Designing a minibinder against a HicA family toxin

The target is a bacterial addiction module toxin of the HicA family.

Target sequence: MGQGFYRQIVEALKAAGCEYRRQGKGDHEIWYSPITSRTFTVDKGTLSRHTANAVMKQAGVDIHF

Starting binder sequence: SDELTNAIVDILRLQLEATDPSRFFFYRRQFRALIRRLRRMLRYGDFSREDRRTIRHYIRSLRADIRDLRRAYRRQLRAAQ

Structure prediction before any mutation:
């Protein structure tokens, strides 16, 4: 499991003003981005470099792992 | 690569959107398209062992989505009888 990615993701999301909203299916967390004005998914169950980058893209946060 | 990252974005967005069981056949088509896309990446792509593991994970996840949505759709049909 990508242990360090989750902390890095959450730190970056919170710094960008994103908010946790609810638990989704399985290991999915549903978040909100004020940058995109959209909800998006953080998939805790498969945290890899690509999954982390997918979260950043969904949130509109310009960070590339 | 960007190819896998972009596929994951599309997958997660569909998974978040596809919650209404009454639209099962509409979403099943979209889930199947993503599975085909991932299978092509496994067959023709030049991915590391770790990336191939991630691709296979998402194929399984999408198949589970179809099964779960089908079950919910059938429950709605039975409840309407």
């Amino acid at each position: 499991m990508g242990q360090g990615f989750y902390r890095q993701i959450v730190e970056a999301l919170k710094a960008a003003g994103c908010e946790y909203r609810r638990q989704g299916k399985g290991d999915h967390e549903i978040w909100y981005s004020p940058i995109t004005s959209r909800t998006f998914t953080v998939d805790k169950g498969t945290l890899s470099r690509h999954t982390a980058n997918a979260v950043m893209k969904q949130a509109g946060v310009d960070i590339h792992f | 690569s960007d190819e896998l990252t972009n596929a994951i974005v599309d997958i997660l967005r569909l998974q978040l959107e596809a919650t209404d069981p009454s639209r099962f056949f509409f979403y099943r088509r979209q889930f199947r398209a993503l599975i085909r896309r991932l299978r092509r990446m496994l067959r023709y792509g030049d991915f590391s062992r770790e990336d191939r593991r991630t691709i296979r994970h998402y194929i399984r996840s999408l198949r589970a989505d179809i099964r779960d949505l089908r079950r919910a759709y059938r429950r709605q049909l039975r409840a309407a009888q």

However plausible they seem, all structures and binding effects here are predictions, not measurements.

Problem: The starting design is the current lead. What does D68A, in the binder's third helix, do?

Solution: Predicted affinity stays about the same. D68 forms a salt bridge with target K25, whereas alanine makes no lasting contact. That charge pair apparently contributes little, and the lead keeps D68.

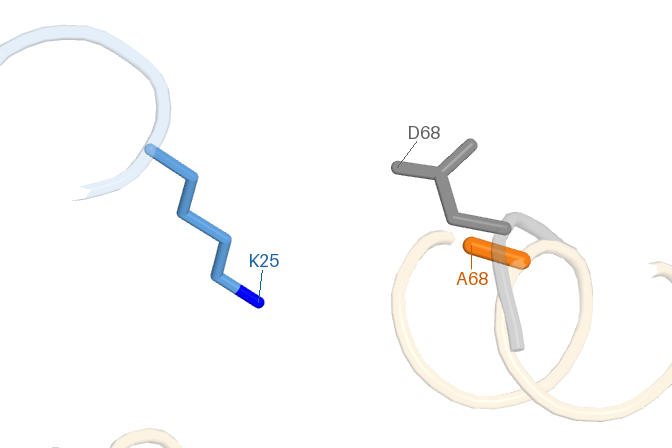
D68A beside target K25, with the old side chain gray, the new one orange and target residues blue. Dashes in these pictures mark polar contacts in a single prediction; the text counts only contacts that most of the models share.

Problem: How does R13V, in the binder's first helix, fare?

Solution: The modelled interaction is essentially unchanged. Valine removes a positive charge near target R38 but only grazes target Q58. Binder Y58 also switches its hydrogen bond from target D43 to T51. Relieving the repulsion seems insufficient, and R13 stays.

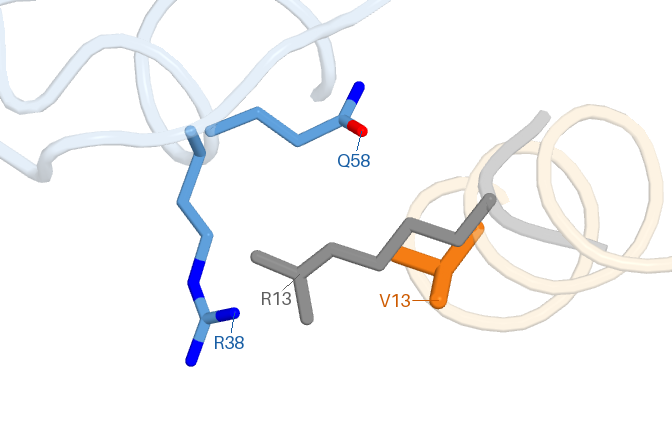
R13V with target R38 and Q58.

Problem: What follows from L12I, in the first helix?

Solution: Predicted affinity falls sharply. Leucine rests against target T41 and Q58, while isoleucine keeps only Q58. Branching next to the backbone may suit this site poorly, although R13V also lost the T41 contact without harm, so that loss is not a full explanation. The lead is unchanged.

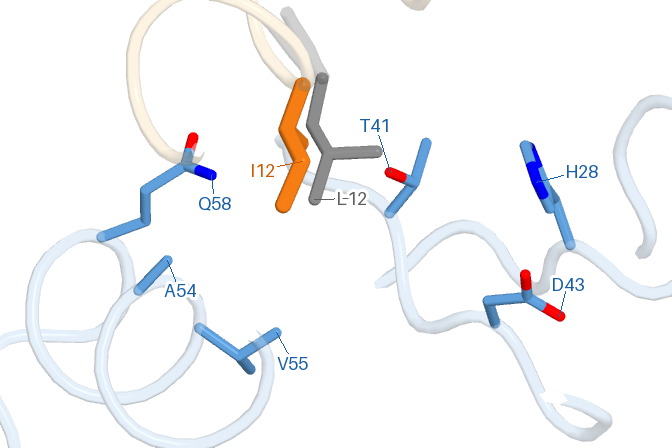
L12I with nearby target residues, including T41 and Q58.

Problem: What is the effect of T54L, in the third helix?

Solution: It is predicted to strengthen binding. Threonine only brushes target T46 and S48, whereas leucine settles against target T51, which binder I8 now touches too. The larger nonpolar side chain probably fills this space better, and leucine generally favors helices. This candidate becomes the current lead.

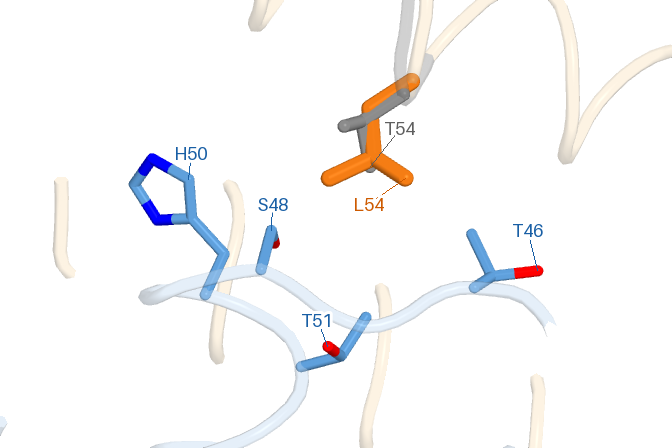
T54L with target T46, S48, H50 and T51.

Problem: How does L16V/L54A, spanning the first and third helices, compare?

Solution: Predicted affinity is far lower. In the lead, L16 lies against target I30, T39 and F40, and L54 against target T51. With both shortened, no reliable bound arrangement emerges. Lost nonpolar contact is a plausible cause, but the two effects cannot be separated. Both leucines stay.

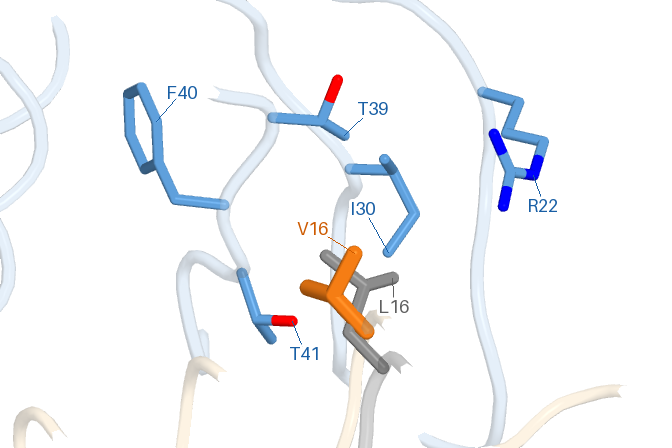
L16V, one of the paired mutations, near target I30, T39 and F40.

Problem: What happens with N6D, early in the first helix?

Solution: Predicted affinity hardly moves. A hydrogen bond to target K57 becomes a salt bridge with the same lysine. The extra attraction may be offset by the cost of drawing charges away from water. N6 remains.

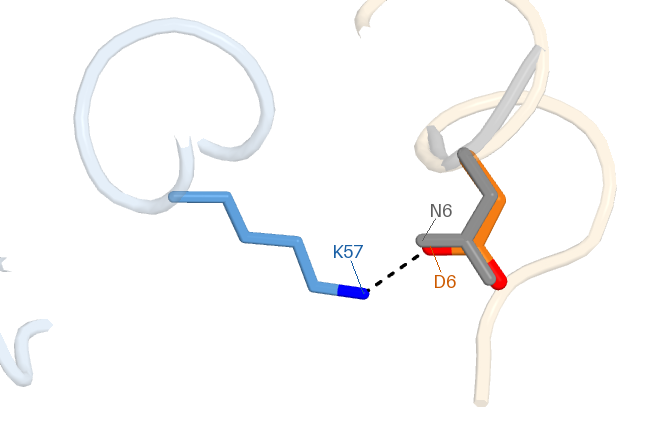
N6D with target K57.

Problem: What does Y58H, in the binder's third helix, change?

Solution: The modelled interaction is about as strong as before. Tyrosine hydrogen bonds to target D43 and touches target T51, while the smaller histidine has no stable partner. Binder L54 also loses touch with T51. These contacts appear dispensable here, though the lead retains Y58.

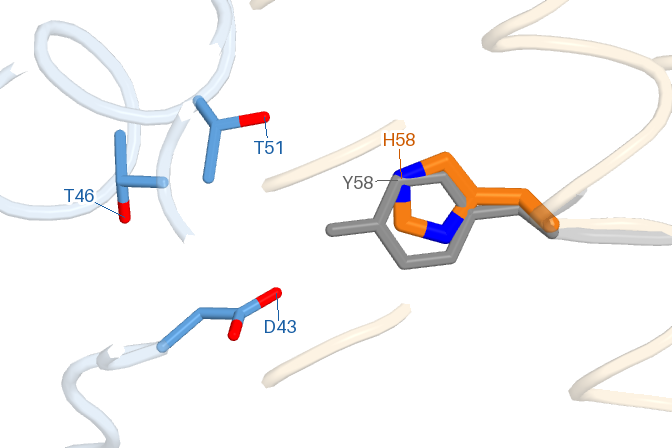
Y58H with target D43, T46 and T51.

Problem: How does the first helix respond to L12Y?

Solution: Predicted affinity rises. Leucine touches target T41 and Q58; tyrosine keeps T41, reaches H28 and D43, and hydrogen bonds to D43, as binder Y58 gives up its own bond there. A ring with a polar tip seems well matched to this partly polar strand surface. The candidate takes over as the current lead.

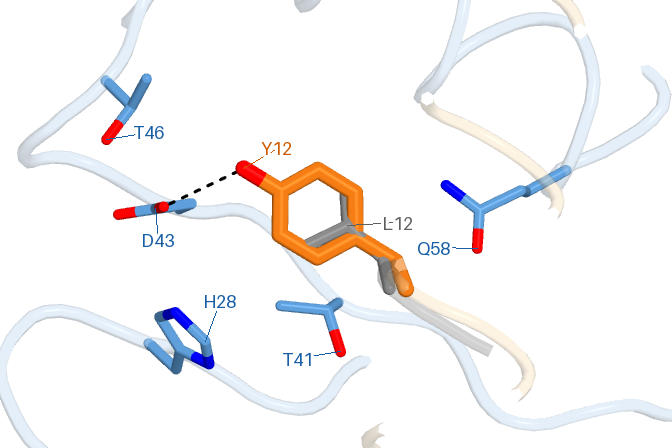
L12Y with target H28, T41, D43, T46 and Q58.

Problem: What comes of Y12F at that same binder position?

Solution: The modelled interaction gets weaker. Phenylalanine still meets target H28 and T41 and adds T51 and Q58, but it loses D43. Since it differs from tyrosine only by the hydroxyl, the hydrogen bond to D43 probably matters. Y12 stays.

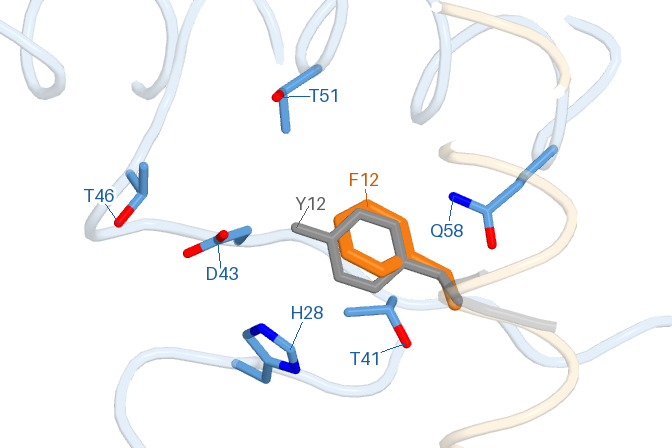
Y12F with nearby target residues, including H28, T41 and D43.

Problem: What does R13L do in the first helix?

Solution: Predicted affinity is much the same. Like valine, leucine removes the like charge near target R38 yet scarcely reaches target Q58. Neither nonpolar replacement finds a substantial partner, which may explain their similar results. The lead stands.

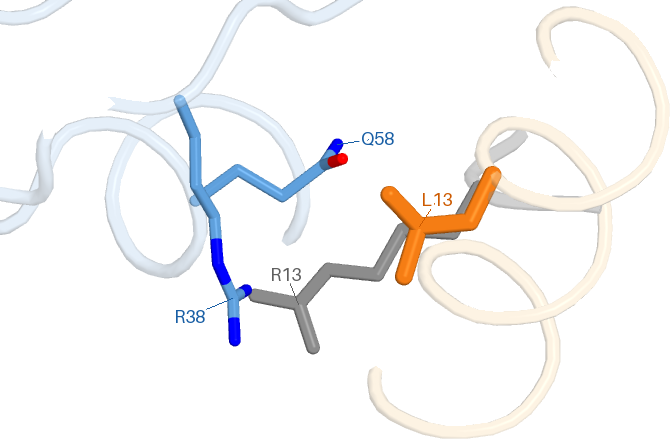
R13L with target R38 and Q58.

Problem: How does D2T, near the binder's N terminus, fare?

Solution: Predicted binding holds level. Neither aspartate nor threonine makes a persistent contact with the target, so this position seems to lie outside the working interface. D2 is kept.

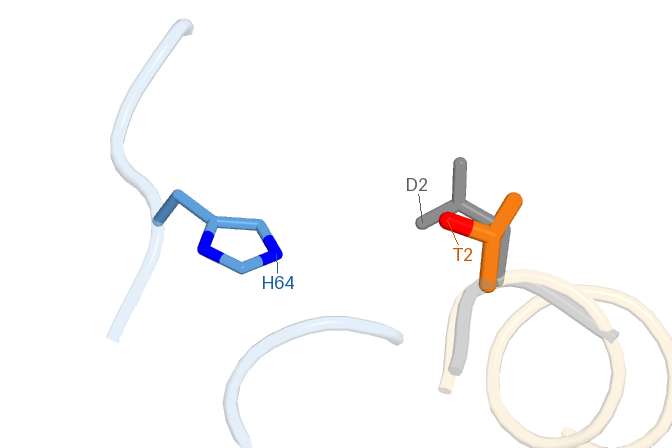
D2T with target H64.

Problem: What is the result of R13Q/R23L, in the binder's first helix and a loop?

Solution: The pair is predicted to strengthen binding. Where arginine set a like charge near target R38, glutamine lies against R38 and hydrogen bonds to target Q58 and the backbone of T39. Binder position 23 has no regular contact before or after. A neutral amide that both donates and accepts hydrogen bonds is the likelier explanation, but neither mutation is tested alone. Both enter the current lead.

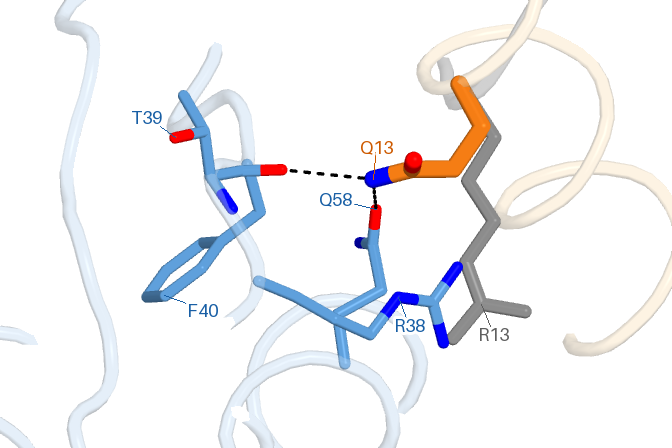
R13Q, one of the paired mutations, with target R38, T39, F40 and Q58.

Problem: What happens when the first helix carries L16R?

Solution: Predicted affinity drops steeply. Arginine still touches target I30 and F40 and forms hydrogen bonds to T41 and Q58, but it loses T39, and binder Q13 loses its contacts with target R38, T39 and Q58. A long, charged side chain probably fits this largely nonpolar patch badly and unsettles its neighbor. L16 stays.

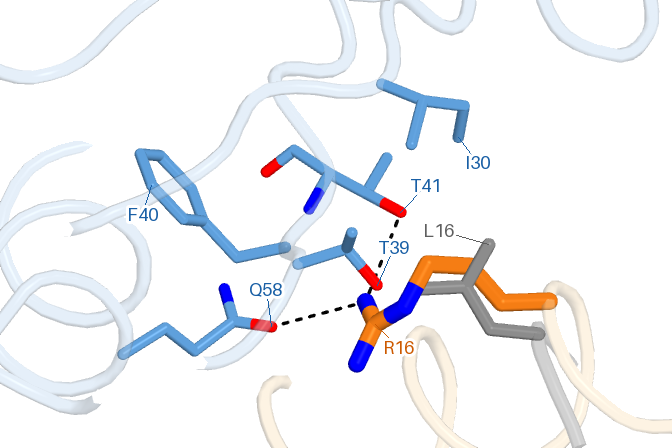
L16R with target I30, T39, F40, T41 and Q58.

Problem: What does Y12F do now that the lead contains Q13 and L23?

Solution: It is predicted to weaken binding greatly. The hydrogen bond to target D43 disappears again. This time binder Q13 also loses target R38 and the T39 backbone, and binder L16 loses T39. The larger penalty suggests that tyrosine helps hold its neighbors in place, and the lead keeps it.

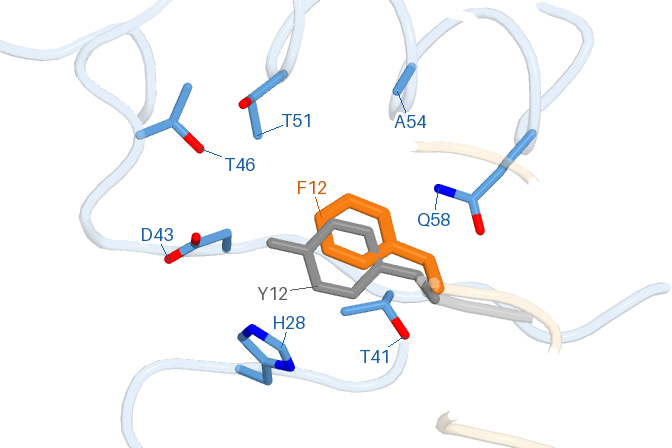
Y12F in the Q13/L23 background, with target residues including H28, T41 and D43.

Problem: How does T5V, early in the first helix, compare?

Solution: Predicted affinity shows no clear change. Valine, similar in shape to threonine, keeps the contacts with target N53 and A54 and adds H50. The hydroxyl seems unnecessary, and the added contact brings no evident gain. T5 remains.

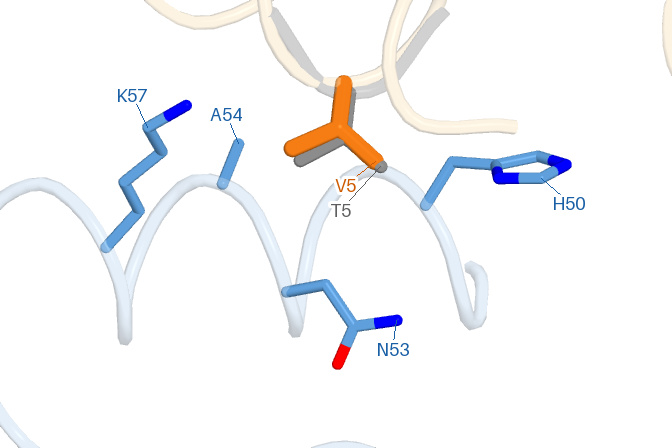
T5V with target H50, N53, A54 and K57.

Problem: What is the effect of L16N in the first helix?

Solution: The modelled interaction gets much weaker. Asparagine trades leucine's contacts with target I30, T39 and F40 for a hydrogen bond to T41, and binder Q13 again loses its partners. Together with L16R, this suggests that polar bonds cannot replace a snug nonpolar fit here. The candidate is set aside.

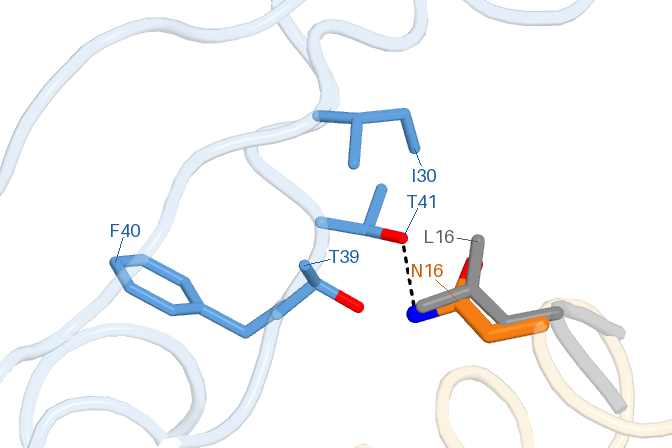
L16N with target I30, T39, F40 and T41.

Problem: What follows from I8L/Q13M, both in the first helix?

Solution: Predicted affinity is much lower. L8 touches target H50, T51 and A54 just as isoleucine does, but methionine keeps none of glutamine's contacts. Binder Y12 loses target H28 and its bond to D43, shifting toward A54 and Q58. The lost hydrogen bonds may be responsible, though a change of shape at position 8 could also move the helix. Neither mutation is adopted.

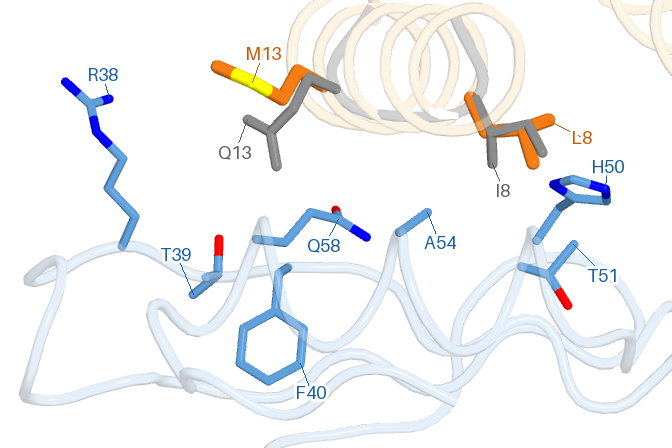
I8L/Q13M with target residues including R38, T39, H50, T51, A54 and Q58.

Problem: How does Y12S, in the first helix, fare?

Solution: Predicted affinity falls. Serine has a hydroxyl but is too short to reach target H28, T41 and D43, and only skims Q58. In the third helix, binder L54 loses target H50 and binder H57 loses its hydrogen bond to target T46. The contacts do not explain why this costs less than Y12F in the same lead. Y12 is retained.

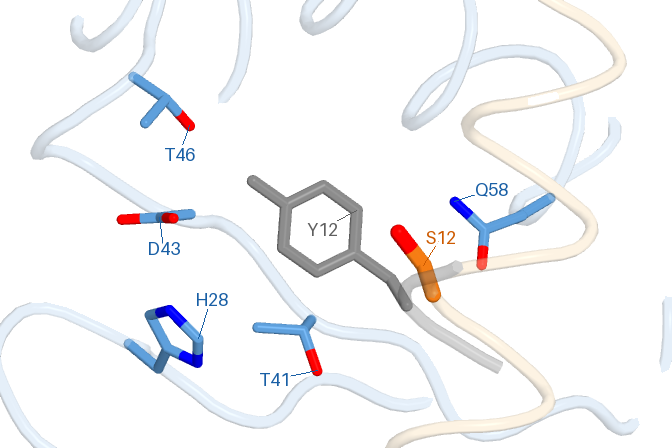
Y12S with target H28, T41, D43, T46 and Q58.

Problem: What does D68S do in the third helix?

Solution: Predicted binding is essentially unaffected. Serine gives up the salt bridge with target K25 and finds no other partner. As with alanine, the loss seems tolerable, perhaps because binder D65 also pairs with K25. The lead keeps D68.

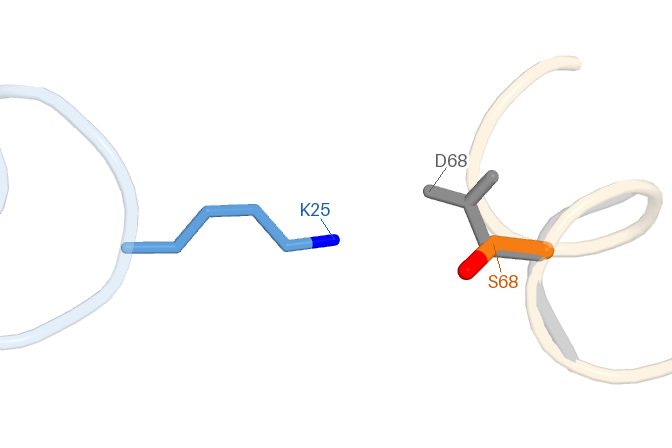
D68S with target K25.

The best design overall carries L12Y/R13Q/R23L/T54L. Its predicted affinity is far higher than the starting design's, and its interface is modelled with confidence.

Final binder sequence: SDELTNAIVDIYQLQLEATDPSLFFFYRRQFRALIRRLRRMLRYGDFSREDRRLIRHYIRSLRADIRDLRRAYRRQLRAAQ

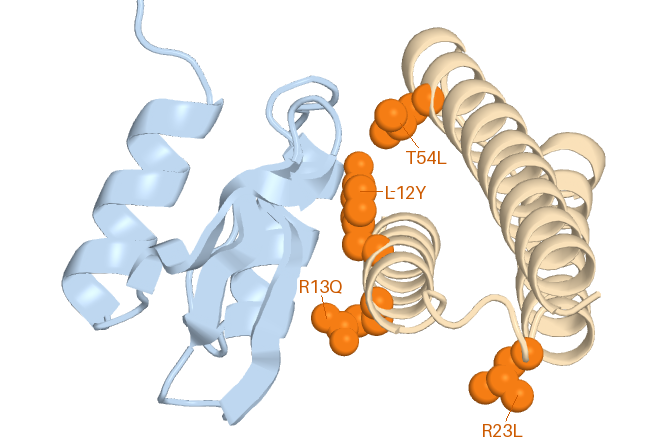
The final complex, with the target pale blue, the binder pale orange and side chains that differ from the start as orange spheres.

The predictions favor a binder whose first helix presents three kinds of side chain to the target's strands. Position 12 prefers tyrosine, with its ring against target H28 and T41 and its hydroxyl reaching D43. Position 16 prefers leucine against target I30, T39 and F40. Position 13 appears suited to glutamine, which hydrogen bonds to target Q58 and the T39 backbone, although its predicted benefit comes only in company with R23L.

On the target's helix, the predictions favor leucine at binder position 54, which finally lies against target H50, while binder I8 covers target H50, T51 and A54. Binder positions 2, 5, 6, 58 and 68 tolerate the mutations tried, and adding or removing a salt bridge at 6 or 68 makes little predicted difference. The changes to avoid are isoleucine, phenylalanine or serine at 12, charged or polar side chains at 16, and the combinations L16V/L54A and I8L/Q13M.